User: Which surface of the target does this minibinder cover? The target is a sulfurtransferase from Moraxellaceae.

Target: MSTPTDSTLSSPNVINAALDQDGHLCDHTIWTPAIAQQLANTLNVDLDTERLAVLQHVRAFFVRFNHAPATRPLIKWLQQTLPDYDISNQKLQQLFNTGLVARHVNRLAGLPKPPNCL

Starting binder: HDLLAAYLPGDPDVRASFEEFLEAYNASGPAEAPGKIEILEFELGMDGASEEARELAREFRRVVMANRDRPGFDARAALEELIRRRQ

Structure prediction before any mutation:
Amino acid sequence: MSTPTDSTLSSPNVINAALDQDGHLCDHTIWTPAIAQQLANTLNVDLDTERLAVLQHVRAFFVRFNHAPATRPLIKWLQQTLPDYDISNQKLQQLFNTGLVARHVNRLAGLPKPPNCL
Amino acid sequence: HDLLAAYLPGDPDVRASFEEFLEAYNASGPAEAPGKIEILEFELGMDGASEEARELAREFRRVVMANRDRPGFDARAALEELIRRRQ
Repeated sequence: MSTPTDSTLSSPNVINAALDQDGHLCDHTIWTPAIAQQLANTLNVDLDTERLAVLQHVRAFFVRFNHAPATRPLIKWLQQTLPDYDISNQKLQQLFNTGLVARHVNRLAGLPKPPNCL
Repeated sequence: HDLLAAYLPGDPDVRASFEEFLEAYNASGPAEAPGKIEILEFELGMDGASEEARELAREFRRVVMANRDRPGFDARAALEELIRRRQ
């Protein structure tokens, strides 16, 4: 059961085995920009330098506080750490093509689902 | 009724930061409290919170850290009691 032939891996979706039932990485330490792009494809988002920097700074929040940020602290943190990016809730919705900013920004950053997140 | 609104009427961002802490605390439990309190204190700094609000947060931190392992501890009730004593 635990040692099937590796032919079970499909070429574009190796990451599916690393996700929990909510679609978040089970292990935040394996995150890479390549994994982030795979997750971003589910939102029809191509990660450019700006979007990737946002995700890397969200991961810095997690390192600092040992928690995935909810929406309000997420925005405040990014405003402090990326002051030139003009971060707002509306901008994050546009950058990541979603109205569920805290849920999907944390997901693409390889972080657990924040508390009370839908 | 809503003591945060009565105590901090001109500071909706600060009120929202305390409310967000209470929701996160209830969702995640006492083991997560130190990190959640640090997030509250970070948010109050970004909110430009008054010295009075920052003092409230520091006292609230002490109460939460001392009581989080007690069965039946209610963080909202504790915050409301601290507000009553300041009035």

Model: The binder's second and third helices cover a largely helical patch. The target offers aromatic rings (Phe61, Phe65, Trp77 and a loop residue, His67), along with Pro73 and the positively charged Arg72 and Lys76. Every structure and binding outcome here is computed rather than measured. Each design is compared with the template, the best design so far.

User: Does D13R/E20R/E32K retain, exceed or fall short of the template's binding?

Model: It is predicted to fall far short, with no reliable placement. Binder Asp13 and Glu20 originally meet target Arg72, while binder Glu32 hydrogen-bonds to target His67. Reversing their charges probably repels this positive patch.

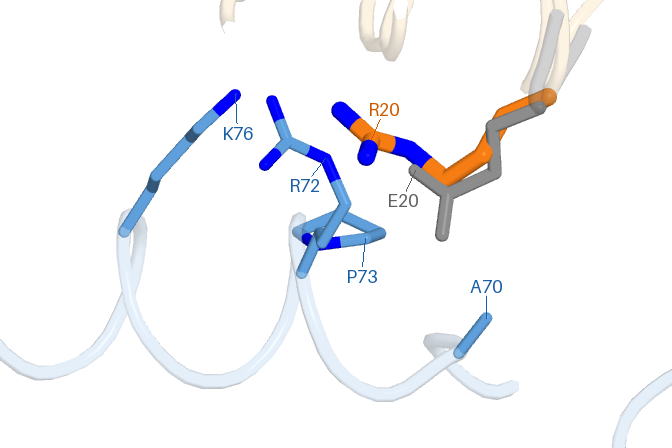
E20R overlaid on the template's pose, with the old side chain gray, the new orange, and target Arg72, Pro73 and Lys76 blue. In every panel, a dashed line is a polar contact in that particular model; the text counts only contacts that most of the models share.

User: I need a binder at least as good as the template. Does D13K/E43N clear that bar?

Model: No, predicted binding is far weaker, and its geometry uncertain. The design removes binder Glu43's salt bridge to target Lys76 and puts lysine near target Arg72. Either could contribute.

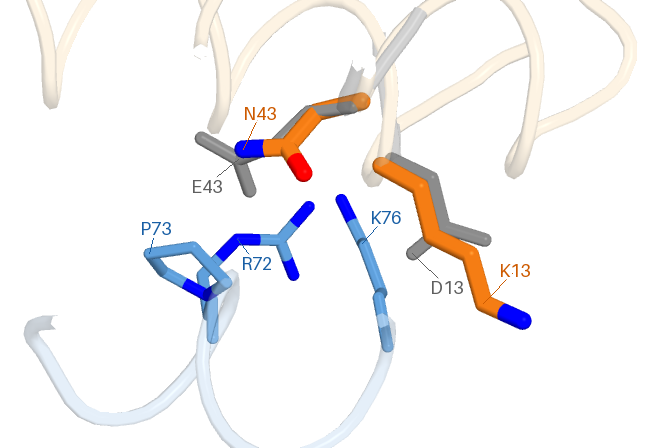
E43N and D13K overlaid on the template's pose, beside target Arg72, Pro73 and Lys76.

User: Would E20D/S28E bind any differently?

Model: Yes, more strongly in the prediction, so it becomes the template. In helix 2, the shorter Asp20 keeps the salt bridge to target Arg72 but gives up packing. Unlike serine, Glu28 reaches target His67 and Pro115, hydrogen-bonding to the histidine. That added reach plausibly helps.

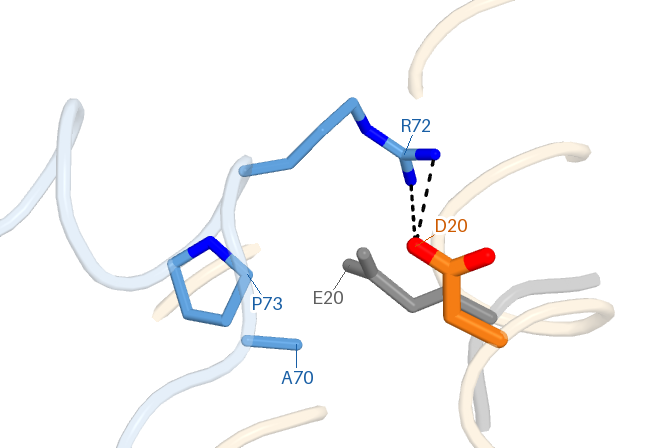
E20D beside target Ala70, Arg72 and Pro73.

User: Is binding lower or higher after D20W/E43I?

Model: Much lower, as modelled, with no dependable bound structure. Hydrophobic side chains replace acids paired with target Arg72 and Lys76, and the tryptophan may also be too bulky.

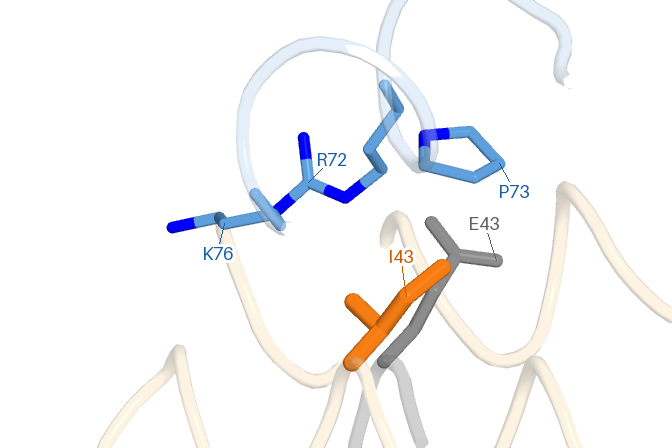
E43I beside target Arg72, Pro73 and Lys76.

User: Tell me if I39W/D47Q compromises binding.

Model: Yes, predicted binding suffers. In helix 3, Trp39 gains target Lys76 and Trp77 but loses isoleucine's contact with His67, while Gln47 forfeits a salt bridge to Lys76. Binder Glu28 also leaves His67, suggesting that the large ring shifts the fit.

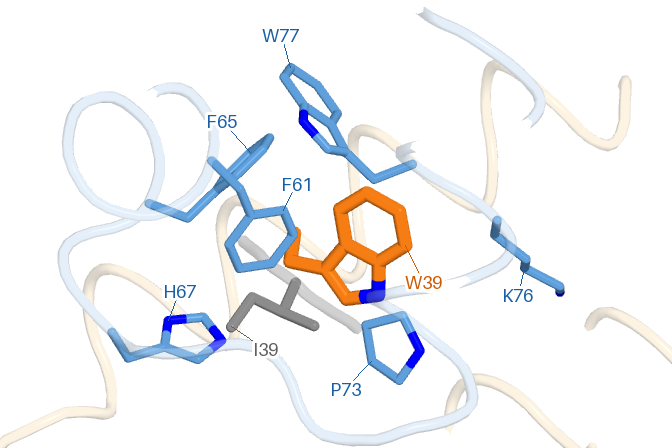
I39W among target Phe61, Phe65, His67, Pro73, Lys76 and Trp77.

User: Would S17D/F42I be worth keeping?

Model: No, computed binding declines sharply, and no clear docking emerges. In the template, Ser17 hydrogen-bonds to target Lys76, and Phe42 rests against target Phe65, Lys76 and Trp77. Isoleucine may fill that space poorly, though the aspartate could also matter.

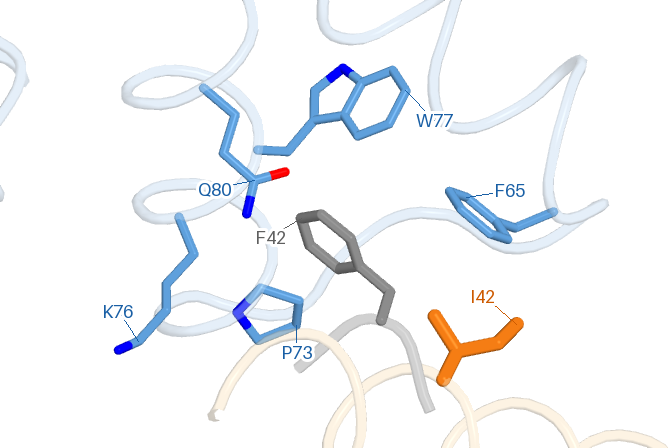
F42I beside target Phe65, Lys76 and Trp77.

User: Determine whether E38Q/E43V/D47P retains, exceeds or falls short of the template's binding.

Model: It falls far short in the prediction, leaving its placement unresolved. Helix 3 loses the acids facing target Arg64 and Lys76, and proline may distort its backbone.

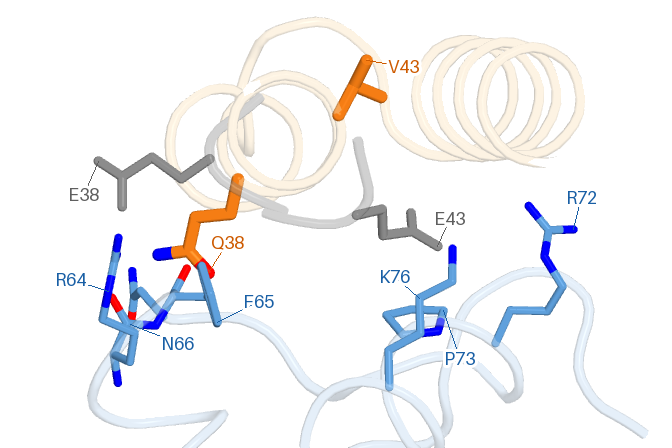
E38Q and E43V overlaid on the template's pose, near target Arg64, Phe65, Pro73 and Lys76.

User: Is G35N/N67D at least as good as the template?

Model: Yes, it is predicted to surpass it, and becomes the new template. Binder Gly35 only grazes target Phe65, whereas Asn35 hydrogen-bonds to the backbone of target Asn66 and lies against Asn66 and His67. Binder position 67, in helix 4, makes no lasting contact either way, so Asn35 is the likelier contributor.

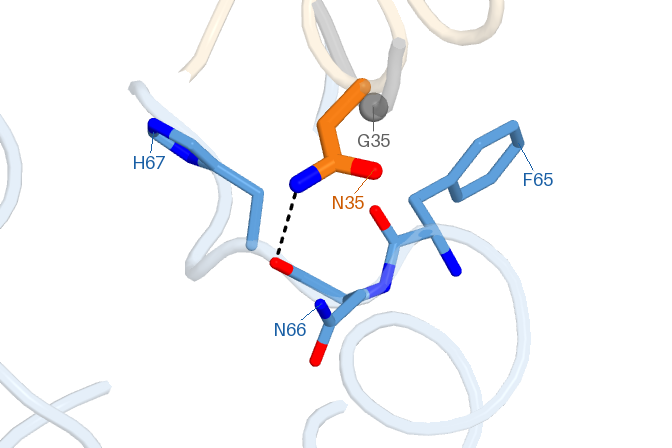
G35N beside target Phe65, Asn66 and His67.

User: Would E28I/F42Q change how the binder holds the target?

Model: Yes, it is expected to bind far more weakly, with no trustworthy arrangement. Isoleucine cannot reproduce binder Glu28's hydrogen bond to target His67, and glutamine replaces the ring beside target Phe65 and Trp77. Both losses may count.

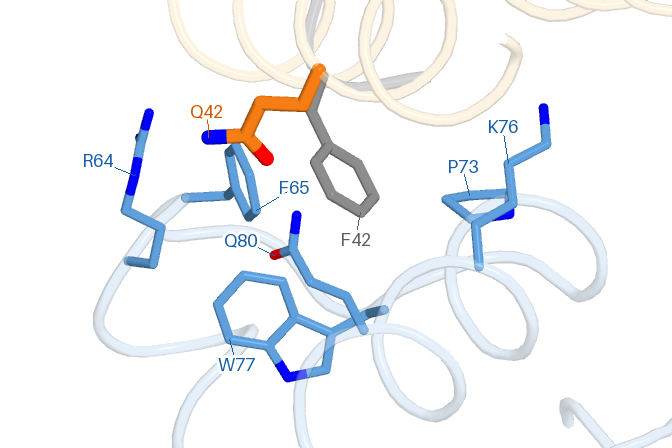
F42Q overlaid on the template's pose, near target Phe65, Lys76 and Trp77.

User: Is binding lower or higher after N35H/F42L?

Model: Far lower by prediction, and the new contacts are uncertain. Histidine may disrupt binder Asn35's bond to target Asn66. Leucine stays hydrophobic but lacks the flat ring that binder Phe42 presents to the target's aromatics.

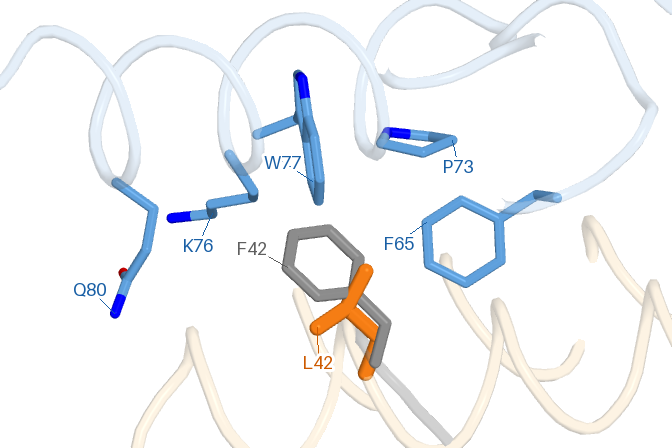
F42L beside target Phe65, Lys76 and Trp77.

User: Does E38L/E43F compromise binding?

Model: Yes, severely in the model, which settles on no convincing complex. Two helix 3 acids near target Phe65 and Lys76 become hydrophobic. Lost charge or crowding by the new phenylalanine could be responsible.

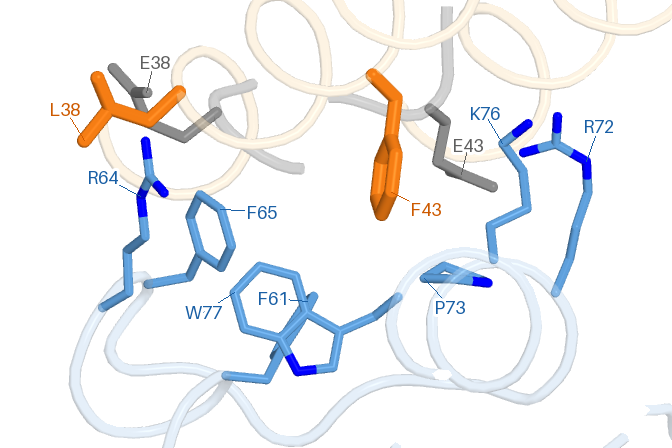
E43F and E38L near target Arg64, Phe65, Pro73 and Lys76.

User: If E28R/N35G were adopted, would it be worth keeping?

Model: No, predicted binding declines. Binder Arg28 still touches target Pro115 but loses His67, and Gly35 gives up the bond to target Asn66. A new backbone hydrogen bond between binder Glu32 and target His67 apparently cannot compensate.

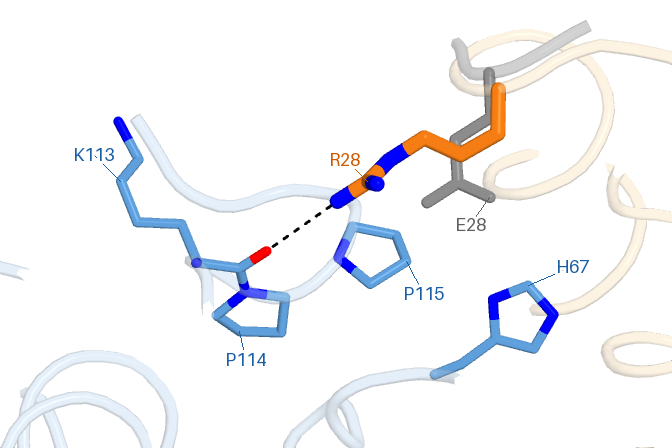
E28R beside target His67, Lys113, Pro114 and Pro115.

User: Does E23K/E43I/M46G match, exceed or fall short of the template?

Model: Its computed binding falls far short. Binder Ile43 keeps target Pro73 but trades the Lys76 salt bridge for a backbone hydrogen bond, and Gly46 loses methionine's packing against target Lys76 and Gln80. Binder Lys23 and other residues pick up the target's terminal Cys117 and Leu118, while binder Ser17 and Glu28 lose hydrogen bonds, suggesting a shifted fit.

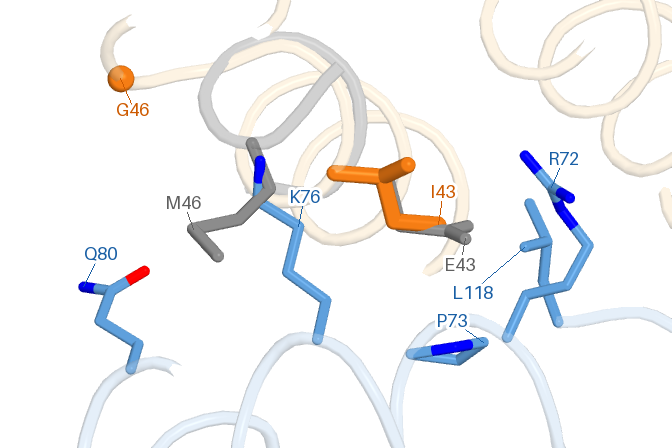
E43I and M46G near target Pro73, Lys76, Gln80 and Leu118.

User: I need to at least match the template. Does K36L/M46V/R54L manage that?

Model: Yes, predicted binding improves, making this the template. Binder Leu36 still contacts target His67, Val46 still contacts target Lys76 and Gln80, and position 54 stays off the interface. Binder Glu23 now leans on target Asn116, but such similar contacts do not clearly explain the gain.

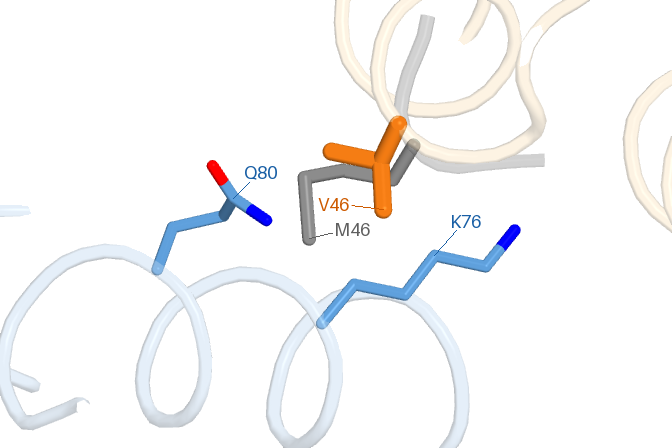
M46V beside target Lys76 and Gln80.

User: Would E38N/E43L bind any differently?

Model: No, essentially no differently in the prediction, so the template stays. Binder Asn38 keeps target Phe65, and Leu43 keeps the packing against target Pro73 and Lys76 without the salt bridge. Binder Ser17 switches from Lys76 to target Arg72, and new salt bridges, from binder Asp13 to Lys76 and binder Asp47 to Arg72, may compensate. Losing Glu43's charge therefore need not explain the earlier declines.

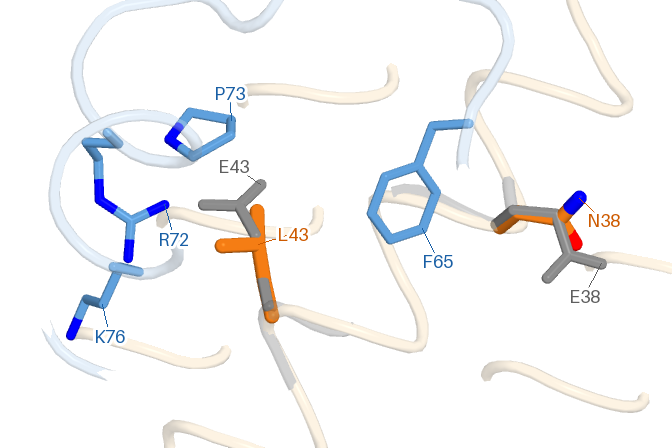
E43L and E38N near target Phe65, Arg72, Pro73 and Lys76.

User: Is binding lower or higher after V14A/A57F?

Model: Neither; predicted binding is essentially the same, and the template is unchanged. Binder positions 14, in helix 2, and 57, in helix 4, have no persistent target contact before or after.

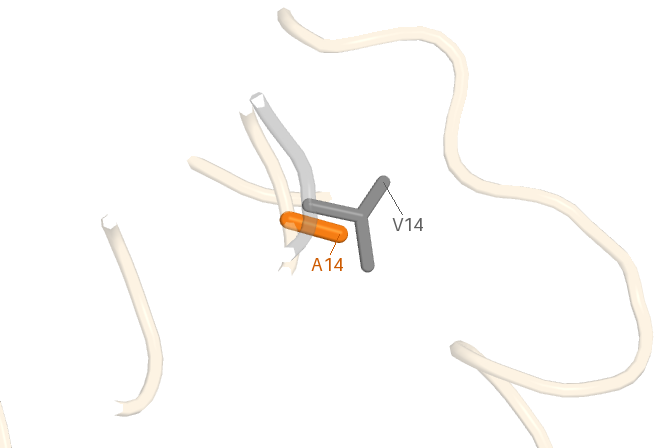
V14A, with no target residue close enough to draw.

User: Which design is best overall?

Model: The one carrying E20D/S28E/G35N/K36L/M46V/R54L/N67D. It is predicted to bind far better than the start, with a confidently modelled interface.

Final binder: HDLLAAYLPGDPDVRASFEDFLEAYNAEGPAEAPNLIEILEFELGVDGASEEALELAREFRRVVMADRDRPGFDARAALEELIRRRQ

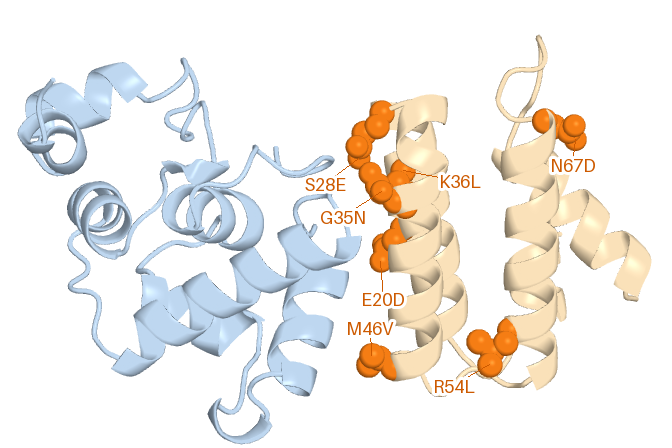
The final complex, with the target pale blue, the binder pale orange and side chains that differ from the start as orange spheres.

User: What does this target want from a binder?

Model: The predictions favor a hydrophobic center on helix 3, with binder Ile39 and Phe42 covering target Phe61, Phe65, Pro73 and Trp77, flanked by binder Leu36 and Val46. Around it, they favor acids at binder positions 20 and 47 for target Arg72 and Lys76, plus hydrogen-bonding Glu28 and Asn35 for the target's Asn66–His67 loop. Binder position 43 accepts glutamate or, at least alongside Asn38, leucine.

They disfavor positive charges facing target Arg72, bulky aromatics at binder positions 20, 39 or 43, loss of the ring at 42, glycine at 35 or 46, and proline at 47. Because the substitutions come in groups, each single-position preference remains an inference.